A phenylalanine in a loop lies at the center of this site on the GntR-type helix-turn-helix regulatory protein from Caldicellulosiruptor. Around it are glycine-containing loops, short strands bearing valines, and helices that mix aliphatic side chains with lysines and glutamates. The binder was a nanobody of 120 residues, numbered here sequentially along the chain, as is the target. All structures and outcomes below were computed, and none was confirmed by experiment.

Target sequence: MLKLVISQMSNQPIYEQIKNQIKKQIIEGSLKAGDGLPSIRVLAKELNVSVITTKRAYEELEKEGFIVTVPARRTFVAGIDREKISTLGLQEIENDLKAIVQKAKILGVDLKKLLETIERLYKGEEGQR

Starting nanobody: QVQLQESGGGLVQAGGSLRLSCAASGSTFSIIAMGWYRQAPGKQRELLASIYSNGMIVYADSVKDRFTISRDNAKNTVYLQINSLKPEDTAVYYCNSLTFTTLFGTEHYWGQGTQVTVSS

Backbone model:
């Protein structure tokens, strides 16, 4: 189910908030290939924003290949293979971890401490904003 | 980086058919979708058909009854069967790949194009 939280206090334009949250849900897998999306008018009403705003968000998502519009103006999530997302995501994570491990070795942080730190961050410690 | 090589264009009589091919090489695992566009002289490049990695296919309304996109995953190759050709279909046909550059970013890669000319 599509869930969007729009902040008027954010320094991001509203259309960008919509775009980024939809993209994130697609990458996370909570929006699946072939899932229907609300029309730009329905979404604008639900979010209490202009249709111009939702139209821009959808146009950019479609240009980037994350959603498609077919005849009769139906919009749904593009057919991006979950295996590709998972494999490319793990490659990015591994590259980042490689840099972190090298820094830890230079600073003398032992493996046990590093693993404890990763576990704490993965669990989402309270107090993070 | 993805490299695309088109083939299959040529001169054909109105009412005829051609099968275009596009072979991808390079970082092909990162490809999300492959598709075909065309550009007639003096006109903007237009999307004709795309096939996504999970098999989803999208056609432009103008060609949905005459053109068929397909792929051979083993060869990283997509095909466009173009039937019932009309002089108005005369254009350079381009292969395109939509490819991850980062997990949240994408980019389009293009072939050099193959000419299709339809005589009356």
């Amino acid at each position: 189910m599509l869930k969007l939280v729009i902040s008027q206090m954010s320094n991001q334009p509203i259309y960008e908030q919509i775009k980024n949250q939809i993209k994130k849900q697609i990458i996370e897998g909570s929006l699946k290939a072939g899932d229907g999306l609300p029309s730009i008018r329905v979404l604008a009403k639900e979010l209490n924003v202009s249709v111009i705003t939702t139209k821009r968000a959808y146009e950019e998502l479609e240009k980037e290949g994350f959603i498609v519009t077919v005849p009769a103006r139906r919009t749904f999530v593009a057919g991006i293979d979950r295996e590709k997302i998972s494999t490319l995501g793990l490659q990015e994570i591994e590259n980042d971890l490689k840099a972190i491990v090298q820094k830890a070795k230079i600073l003398g942080v032992d493996l046990k401490k590093l693993l404890e730190t990763i576990e704490r961050l993965y669990k989402g410690e309270e107090g993070q904003r | 980086q993805v490299q695309l090589q088109e083939s299959g264009g040529g001169l054909v009589q109105a009412g005829g058919s051609l099968r275009l091919s596009c072979a991808a090489s390079g970082s092909t695992f990162s490809i999300i979708a492959m598709g075909w566009y065309r550009q007639a002289p003096g006109k903007q490049r237009e999307l004709l058909a795309s096939i996504y990695s999970n098999g989803m296919i999208v056609y432009a309304d103008s060609v949905k009854d005459r053109f068929t996109i397909s792929r051979d995953n083993a060869k990283n190759t997509v095909y466009l069967q173009i039937n019932s050709l009309k002089p108005e279909d005369t254009a350079v046909y381009y292969c395109n790949s939509l490819t991850f550059t980062t997990l949240f970013g994408t980019e389009h890669y293009w072939g050099q194009g193959t000419q299709v000319t339809v005589s009356s």

In the starting model, the nanobody's CDR1 lay against target I80 and the helix carrying K84 and L88. CDR2 covered target V68 and the stretch from F76 to D81, while CDR3 reached across the central phenylalanine, target F66, toward I27 and I85. This design was the first baseline, and each mutant was built on and compared with the baseline of the moment.

## Position 32

I32->H, in CDR1, was computed to be favorable. The isoleucine had only rested against target I80. The histidine kept that contact, reached target G65 and hydrogen-bonded to its backbone, which probably explains the gain, since a glycine leaves its main chain accessible to a polar ring. Binder I31 also gained a backbone hydrogen bond to target K84, while binder S53 and N54 lost their bonds to the target's G79–D81 backbone. This mutant became the baseline.

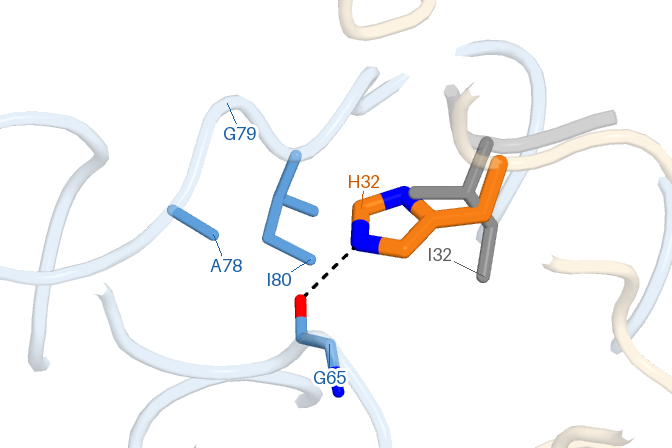
I32->H near target G65, A78, G79 and I80, with the old side chain gray, the new one orange and target residues blue. Throughout, dashed lines are the polar contacts of just the one model drawn; the discussion ignores those that don't recur across predictions.

## Positions 53 and 98

The pair S53->R/L98->K was computed to be strongly unfavorable. In the baseline, S53 of CDR2 touched target K84, and L98 of CDR3 lay on target E64 and G65. The mutant could not be placed reliably. An arginine beside a lysine may have been repelled, or a charge at 98 poorly accommodated, but the two effects could not be separated.

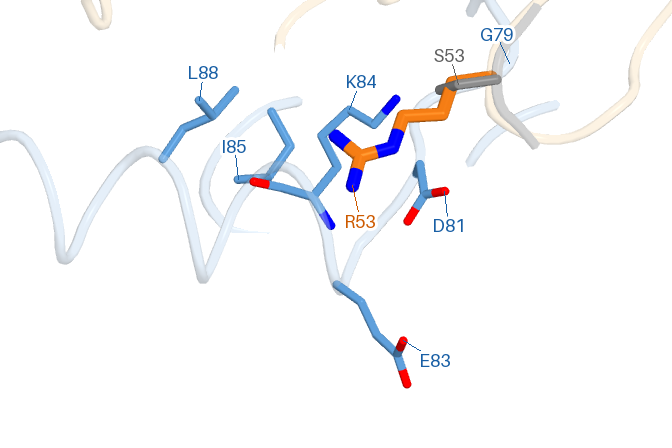
S53->R overlaid on the baseline pose, near target D81, K84 and I85.

## Positions 58 and 98

V58->I/L98->I came out as favorable in the computation. In CDR2, the longer side chain at 58 kept target V68 and extended to F76, plausibly covering more of the nonpolar strand surface. I98 stayed on target G65 but lost E64. The added contact makes 58 the more tempting explanation, though neither substitution was tested alone. Both were carried forward.

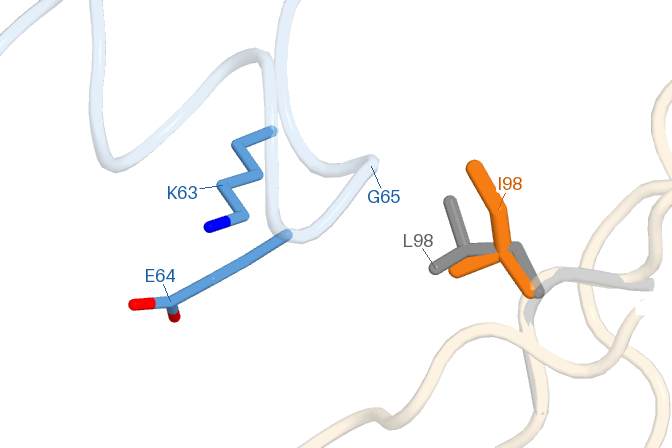
L98->I beside target K63, E64 and G65.

## Positions 33 and 103

The computed effect of A33->R/L103->H was favorable. Binder residue 33, in CDR1, had no persistent target contact before or after. In CDR3, H103 kept the backbone hydrogen bond to target E92 but gave up the leucine's contacts with I27, I85 and G89. Next to it, binder F104 moved off the side of target K23 and K24 and onto I85. Binder N54 also gained target D81, and I98 gained E64. Perhaps the phenylalanine took over hydrophobic surface that the leucine vacated, but the contacts do not settle which substitution helped. This became the new baseline.

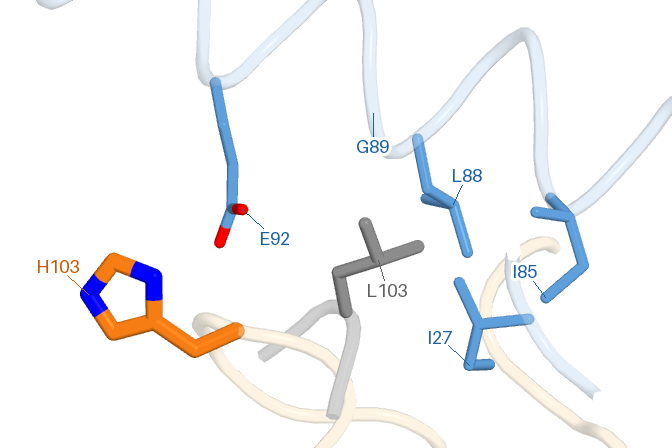
L103->H with target I27, I85, L88, G89 and E92.

## Positions 29 and 58

F29->V/I58->V was computed to be highly unfavorable. F29, in CDR1, had lain along target K84, T87 and L88, with a backbone hydrogen bond to K84, and I58 had covered target V68 and F76. Neither valine held a lasting contact. The pose shifted, pulling binder S53 off target K84 and binder F104 off L88 and G89. Since earlier designs had accommodated V58, the loss of the aromatic ring was the likelier cause.

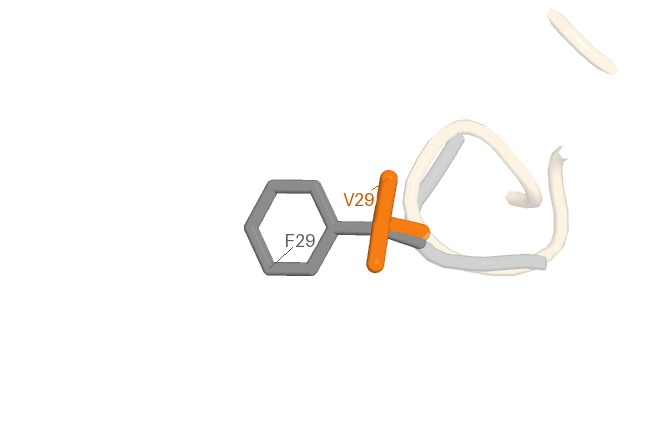
F29->V with the baseline binder overlaid on the new pose, and no target residue close enough to be drawn.

## Positions 101 and 106

For T101->R/T106->L, both in CDR3, the computed outcome was strongly unfavorable. T101 had only grazed target E92, whereas T106 had hydrogen-bonded to the backbone of target E64 and sat against E64 and F66. No dependable binding mode emerged. Leucine lacks the hydroxyl for such a bond, although the bulky arginine could also have disturbed the loop.

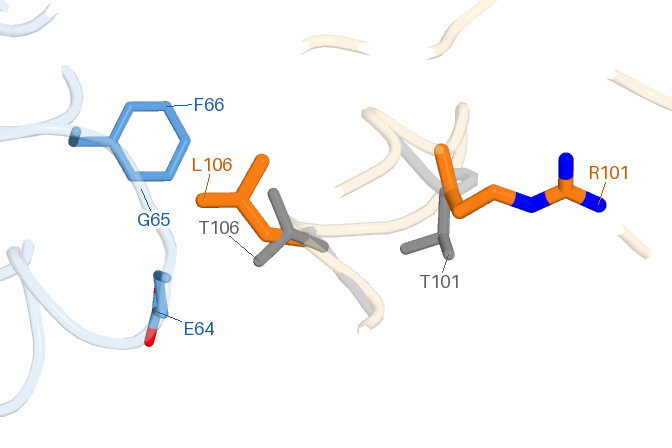
T101->R/T106->L overlaid on the baseline pose, with target E64, G65 and F66.

## Position 100

On its own, F100->N was computed to be very unfavorable. This CDR3 ring had nestled among target F66, I85 and L88, and with asparagine the predicted complex became uncertain. A small polar amide presumably could not cover a patch made of aromatic and aliphatic side chains.

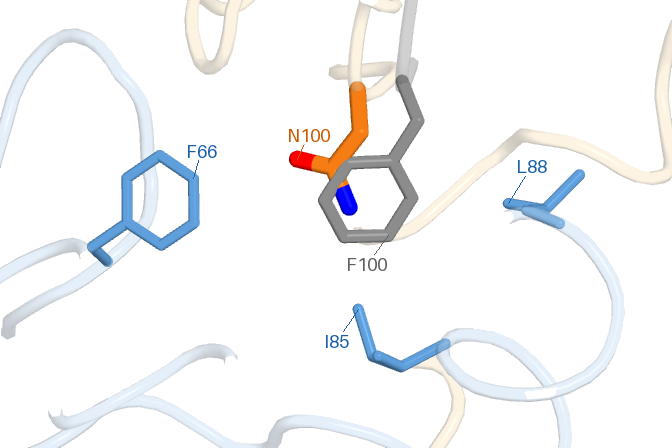
F100->N overlaid on the baseline pose, facing target F66, I85 and L88.

## Positions 104 and 105

F104->I/G105->M, also in CDR3, proved strongly unfavorable in the calculation. F104 had spanned target I27, I85, L88 and G89 while its backbone bonded to K23, which binder G105 only brushed. The mutant had no well-defined placement. Isoleucine may have been too small for that surface, and replacing glycine may have restricted the shape of the loop.

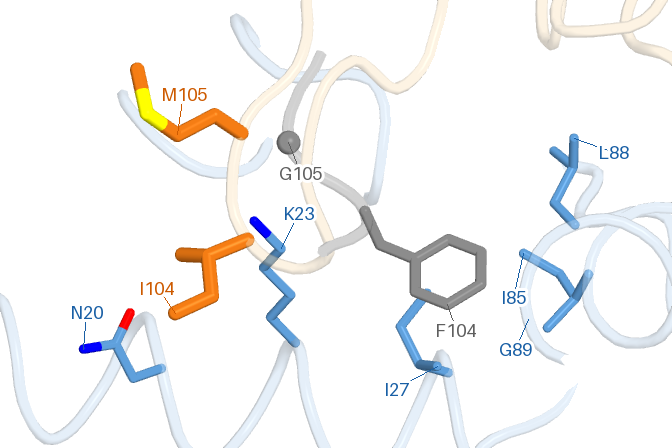
F104->I/G105->M overlaid on the baseline pose, near target K23, I27, I85, L88 and G89.

## Positions 103 and 104

A large unfavorable effect was computed for H103->D/F104->L. D103 lost the backbone hydrogen bond to target E92 and hardly met that residue, as might be expected of neighboring carboxylates. L104 kept target I27 and L88 but lost I85, G89 and the bond to K23. Binder S53 also left target K84. Both charge repulsion and reduced hydrophobic coverage could have contributed.

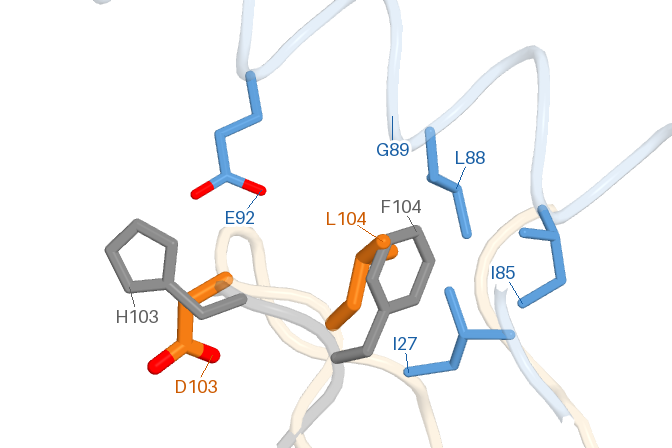
H103->D/F104->L with target I27, I85, L88, G89 and E92.

## Position 29

The single substitution F29->Q was computed to be strongly unfavorable. Where the ring had rested on target K84, T87 and L88, glutamine left the nanobody without a credible pose. Together with the valine mutant, this suggested that the helix face needs a broad nonpolar side chain, which neither a flexible polar residue nor a small aliphatic one supplied.

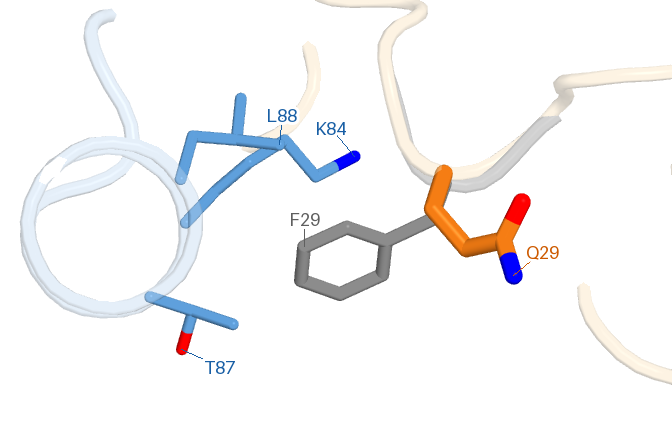
F29->Q overlaid on the baseline pose, beside target K84, T87 and L88.

## Positions 32 and 56

H32->L/M56->P was computed as highly unfavorable. L32 retained neither the histidine's hydrogen bond to target G65 nor its contacts with G65 and I80. In CDR2, M56 had stretched across target A33, F76, A78 and G79, but proline merely skimmed G79. Binder S53 lost target K84, and N54 lost G79 and I80. Proline may have distorted CDR2 as well as shortening its reach, though its share of the damage is unknown.

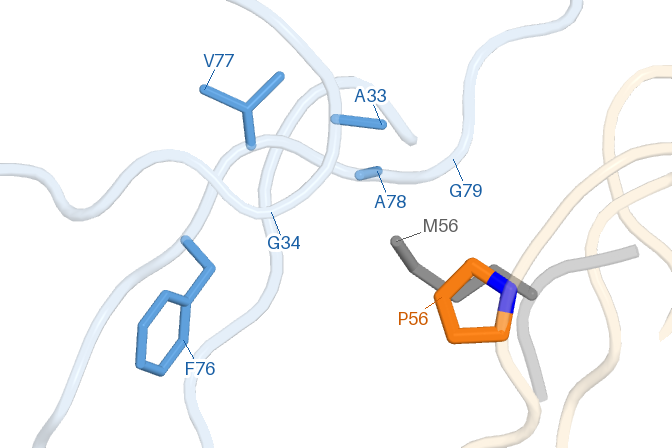
M56->P near target A33, F76, A78 and G79.

## Positions 53 and 104

With S53->L/F104->N, the computed result was very unfavorable. The serine had sat against target K84 and the phenylalanine on the patch around target I27 and I85, and the mutant's position could not be resolved. Asparagine seems a poor match for that nonpolar patch, and leucine may have crowded the lysine.

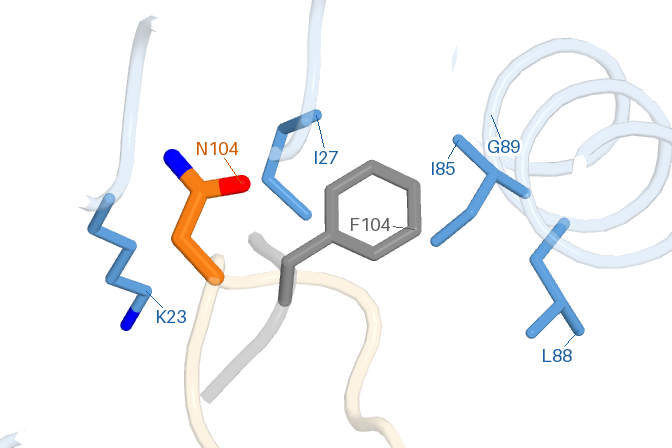
F104->N overlaid on the baseline pose, with target K23, I27, I85, L88 and G89.

## Positions 52 and 100

Y52->L/F100->L was likewise computed to be strongly unfavorable. Y52 of CDR2 had covered target V68, A78 and G79, and F100 had met target F66, I85 and L88. The prediction gave no trustworthy arrangement for the mutant. Leucine preserved hydrophobicity, so ring size or flatness probably mattered at one or both positions.

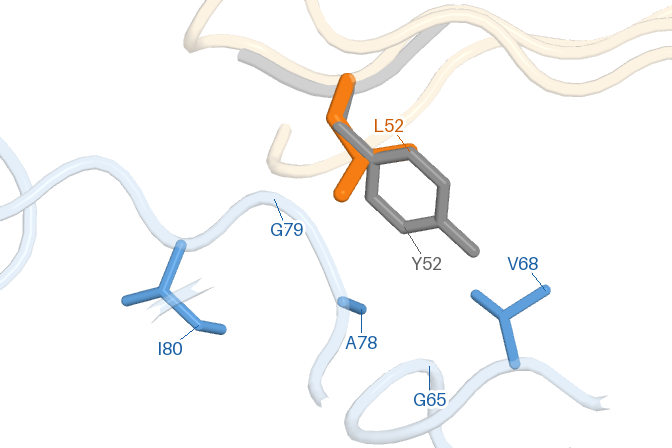
Y52->L overlaid on the baseline pose, near target V68, A78, G79 and I80.

## Position 54

N54->T, in CDR2, was computed to be unfavorable. Threonine kept the asparagine's contacts with target I80 and D81 but lost G79. Binder Y52 and M56 lost target G79 too, and binder I98 lost G65. The branched side chain may have altered the CDR2 turn enough to lift its neighbors off the target loop.

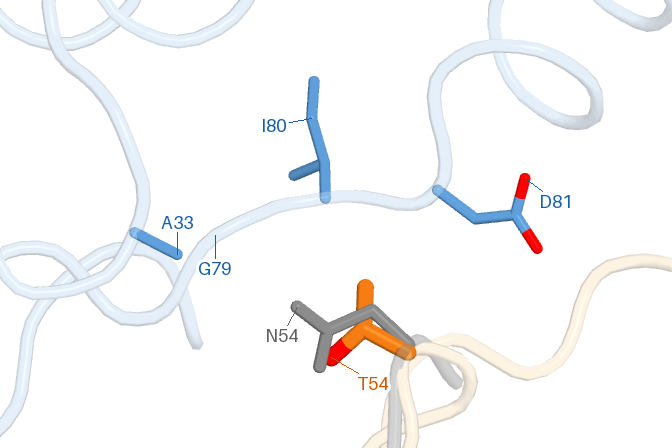
N54->T beside target A33, G79, I80 and D81.

## Positions 54 and 103

The computation rated N54->G/H103->F strongly unfavorable. Glycine gave up target G79, I80 and D81, and binder Y52 again lost G79. F103 kept the backbone bond to target E92 and added contacts with I27, L88, G89 and E92, but binder F104 lost target I85 and L88 while gaining K23. The adjacent rings may have competed for one patch, on top of a loosened CDR2.

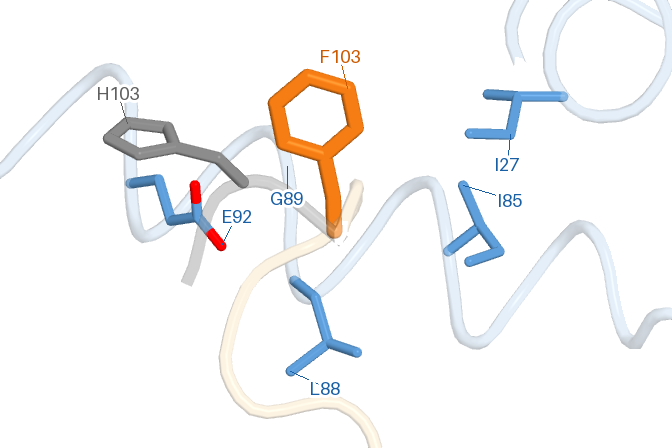
H103->F with the baseline binder overlaid on the new pose, near target I27, I85, L88, G89 and E92.

## Positions 53 and 58

S53->N/I58->W was computed to be very unfavorable. S53 had touched target K84 and I58 had fitted against target V68 and F76, but no convincing complex was predicted for the mutant. Tryptophan may have been too large for the strand surface. Every larger residue tried at 53 also fared badly, although always alongside another substitution.

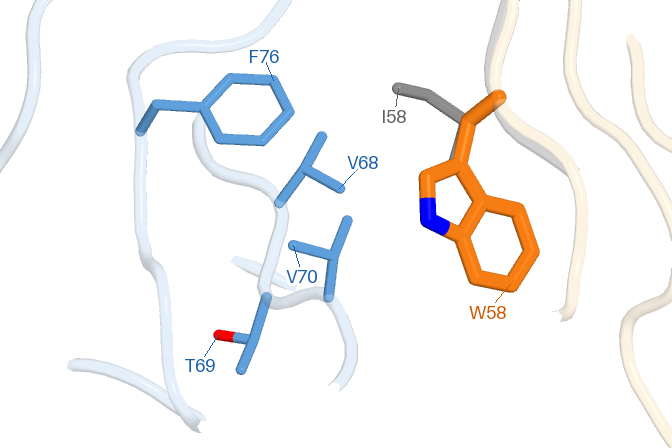
I58->W overlaid on the baseline pose, with target V68, T69, V70 and F76.

## Position 98

For I98->T, the computed effect was large and unfavorable. Isoleucine had lain on target E64 and G65, and with threonine the placement became unreliable. So modest a contact does not readily explain so large a loss. Leucine and isoleucine were both accommodated, so nonpolar bulk here may also support the base of CDR3.

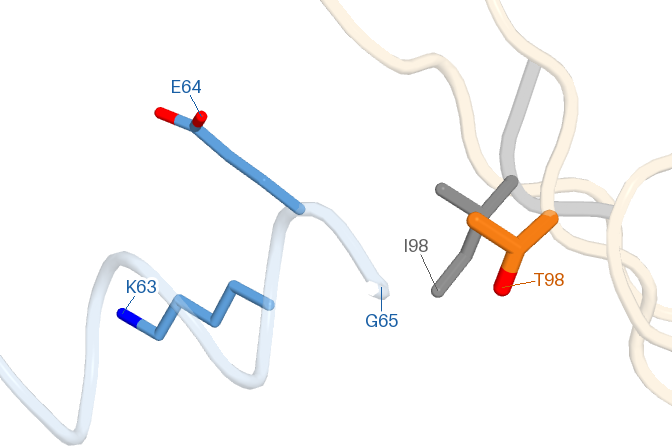
I98->T near target K63, E64 and G65.

## Position 106

T106->A was computed to be unfavorable. Alanine still touched target E64 but lost the hydrogen bond to its backbone and the contact with F66. Binder N54 regained a main-chain hydrogen bond with target G79, which was not enough to compensate. Threonine appeared to suit this spot by offering a hydroxyl to the backbone and a methyl group to the ring.

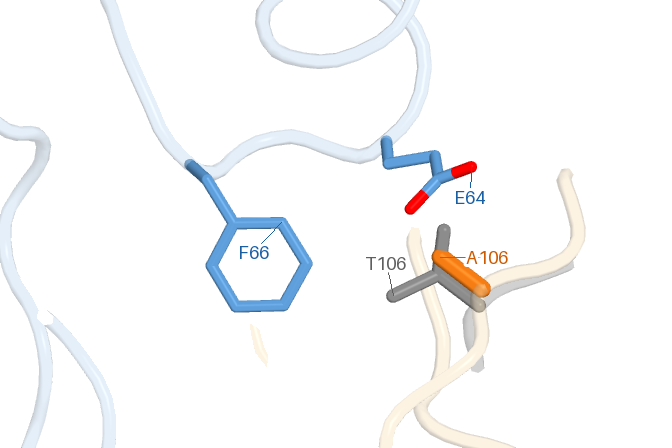
T106->A beside target E64 and F66.

## What the predictions favor

The best design was the fourth mutant, carrying I32->H/A33->R/V58->I/L98->I/L103->H. It was computed to be far more favorable than the start, and its interface was predicted with confidence.

Final nanobody: QVQLQESGGGLVQAGGSLRLSCAASGSTFSIHRMGWYRQAPGKQRELLASIYSNGMIIYADSVKDRFTISRDNAKNTVYLQINSLKPEDTAVYYCNSITFTTHFGTEHYWGQGTQVTVSS

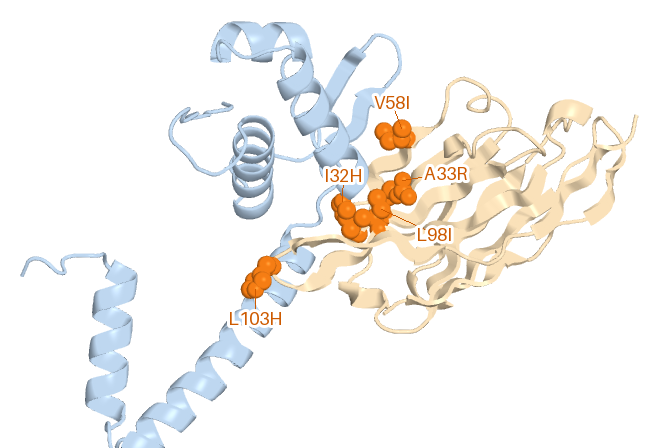
The final complex, with the target pale blue, the binder pale orange and side chains that differ from the start as orange spheres.

The predictions favored aromatic binder residues on the target's nonpolar surfaces: F29 along target K84, T87 and L88, and F100 against target F66, I85 and L88. Binder F104, on target I27 and I85, and Y52, on target V68, A78 and G79, appeared to follow the same rule, though they were changed only in pairs. Medium-sized hydrophobic residues suited the rest, with binder M56 and I58 by target F76 and binder I98 over target E64 and G65.

At the target's loops, the models preferred compact polar side chains: binder H32 bonding to the G65 backbone, T106 bonding to the E64 backbone, and N54 lying along G79 to D81. Histidine at binder 103 kept the backbone bond to target E92 and seemed to leave room for F104.

The predictions argued most directly against small or polar replacements at binder 29, 98 and 100, threonine at 54, and removing the hydroxyl at 106. On the weaker evidence of paired substitutions, they also discouraged shrinking the rings at 52 and 104, enlarging 53, and introducing proline at 56, tryptophan at 58, or an acidic residue at 103 beside target E92.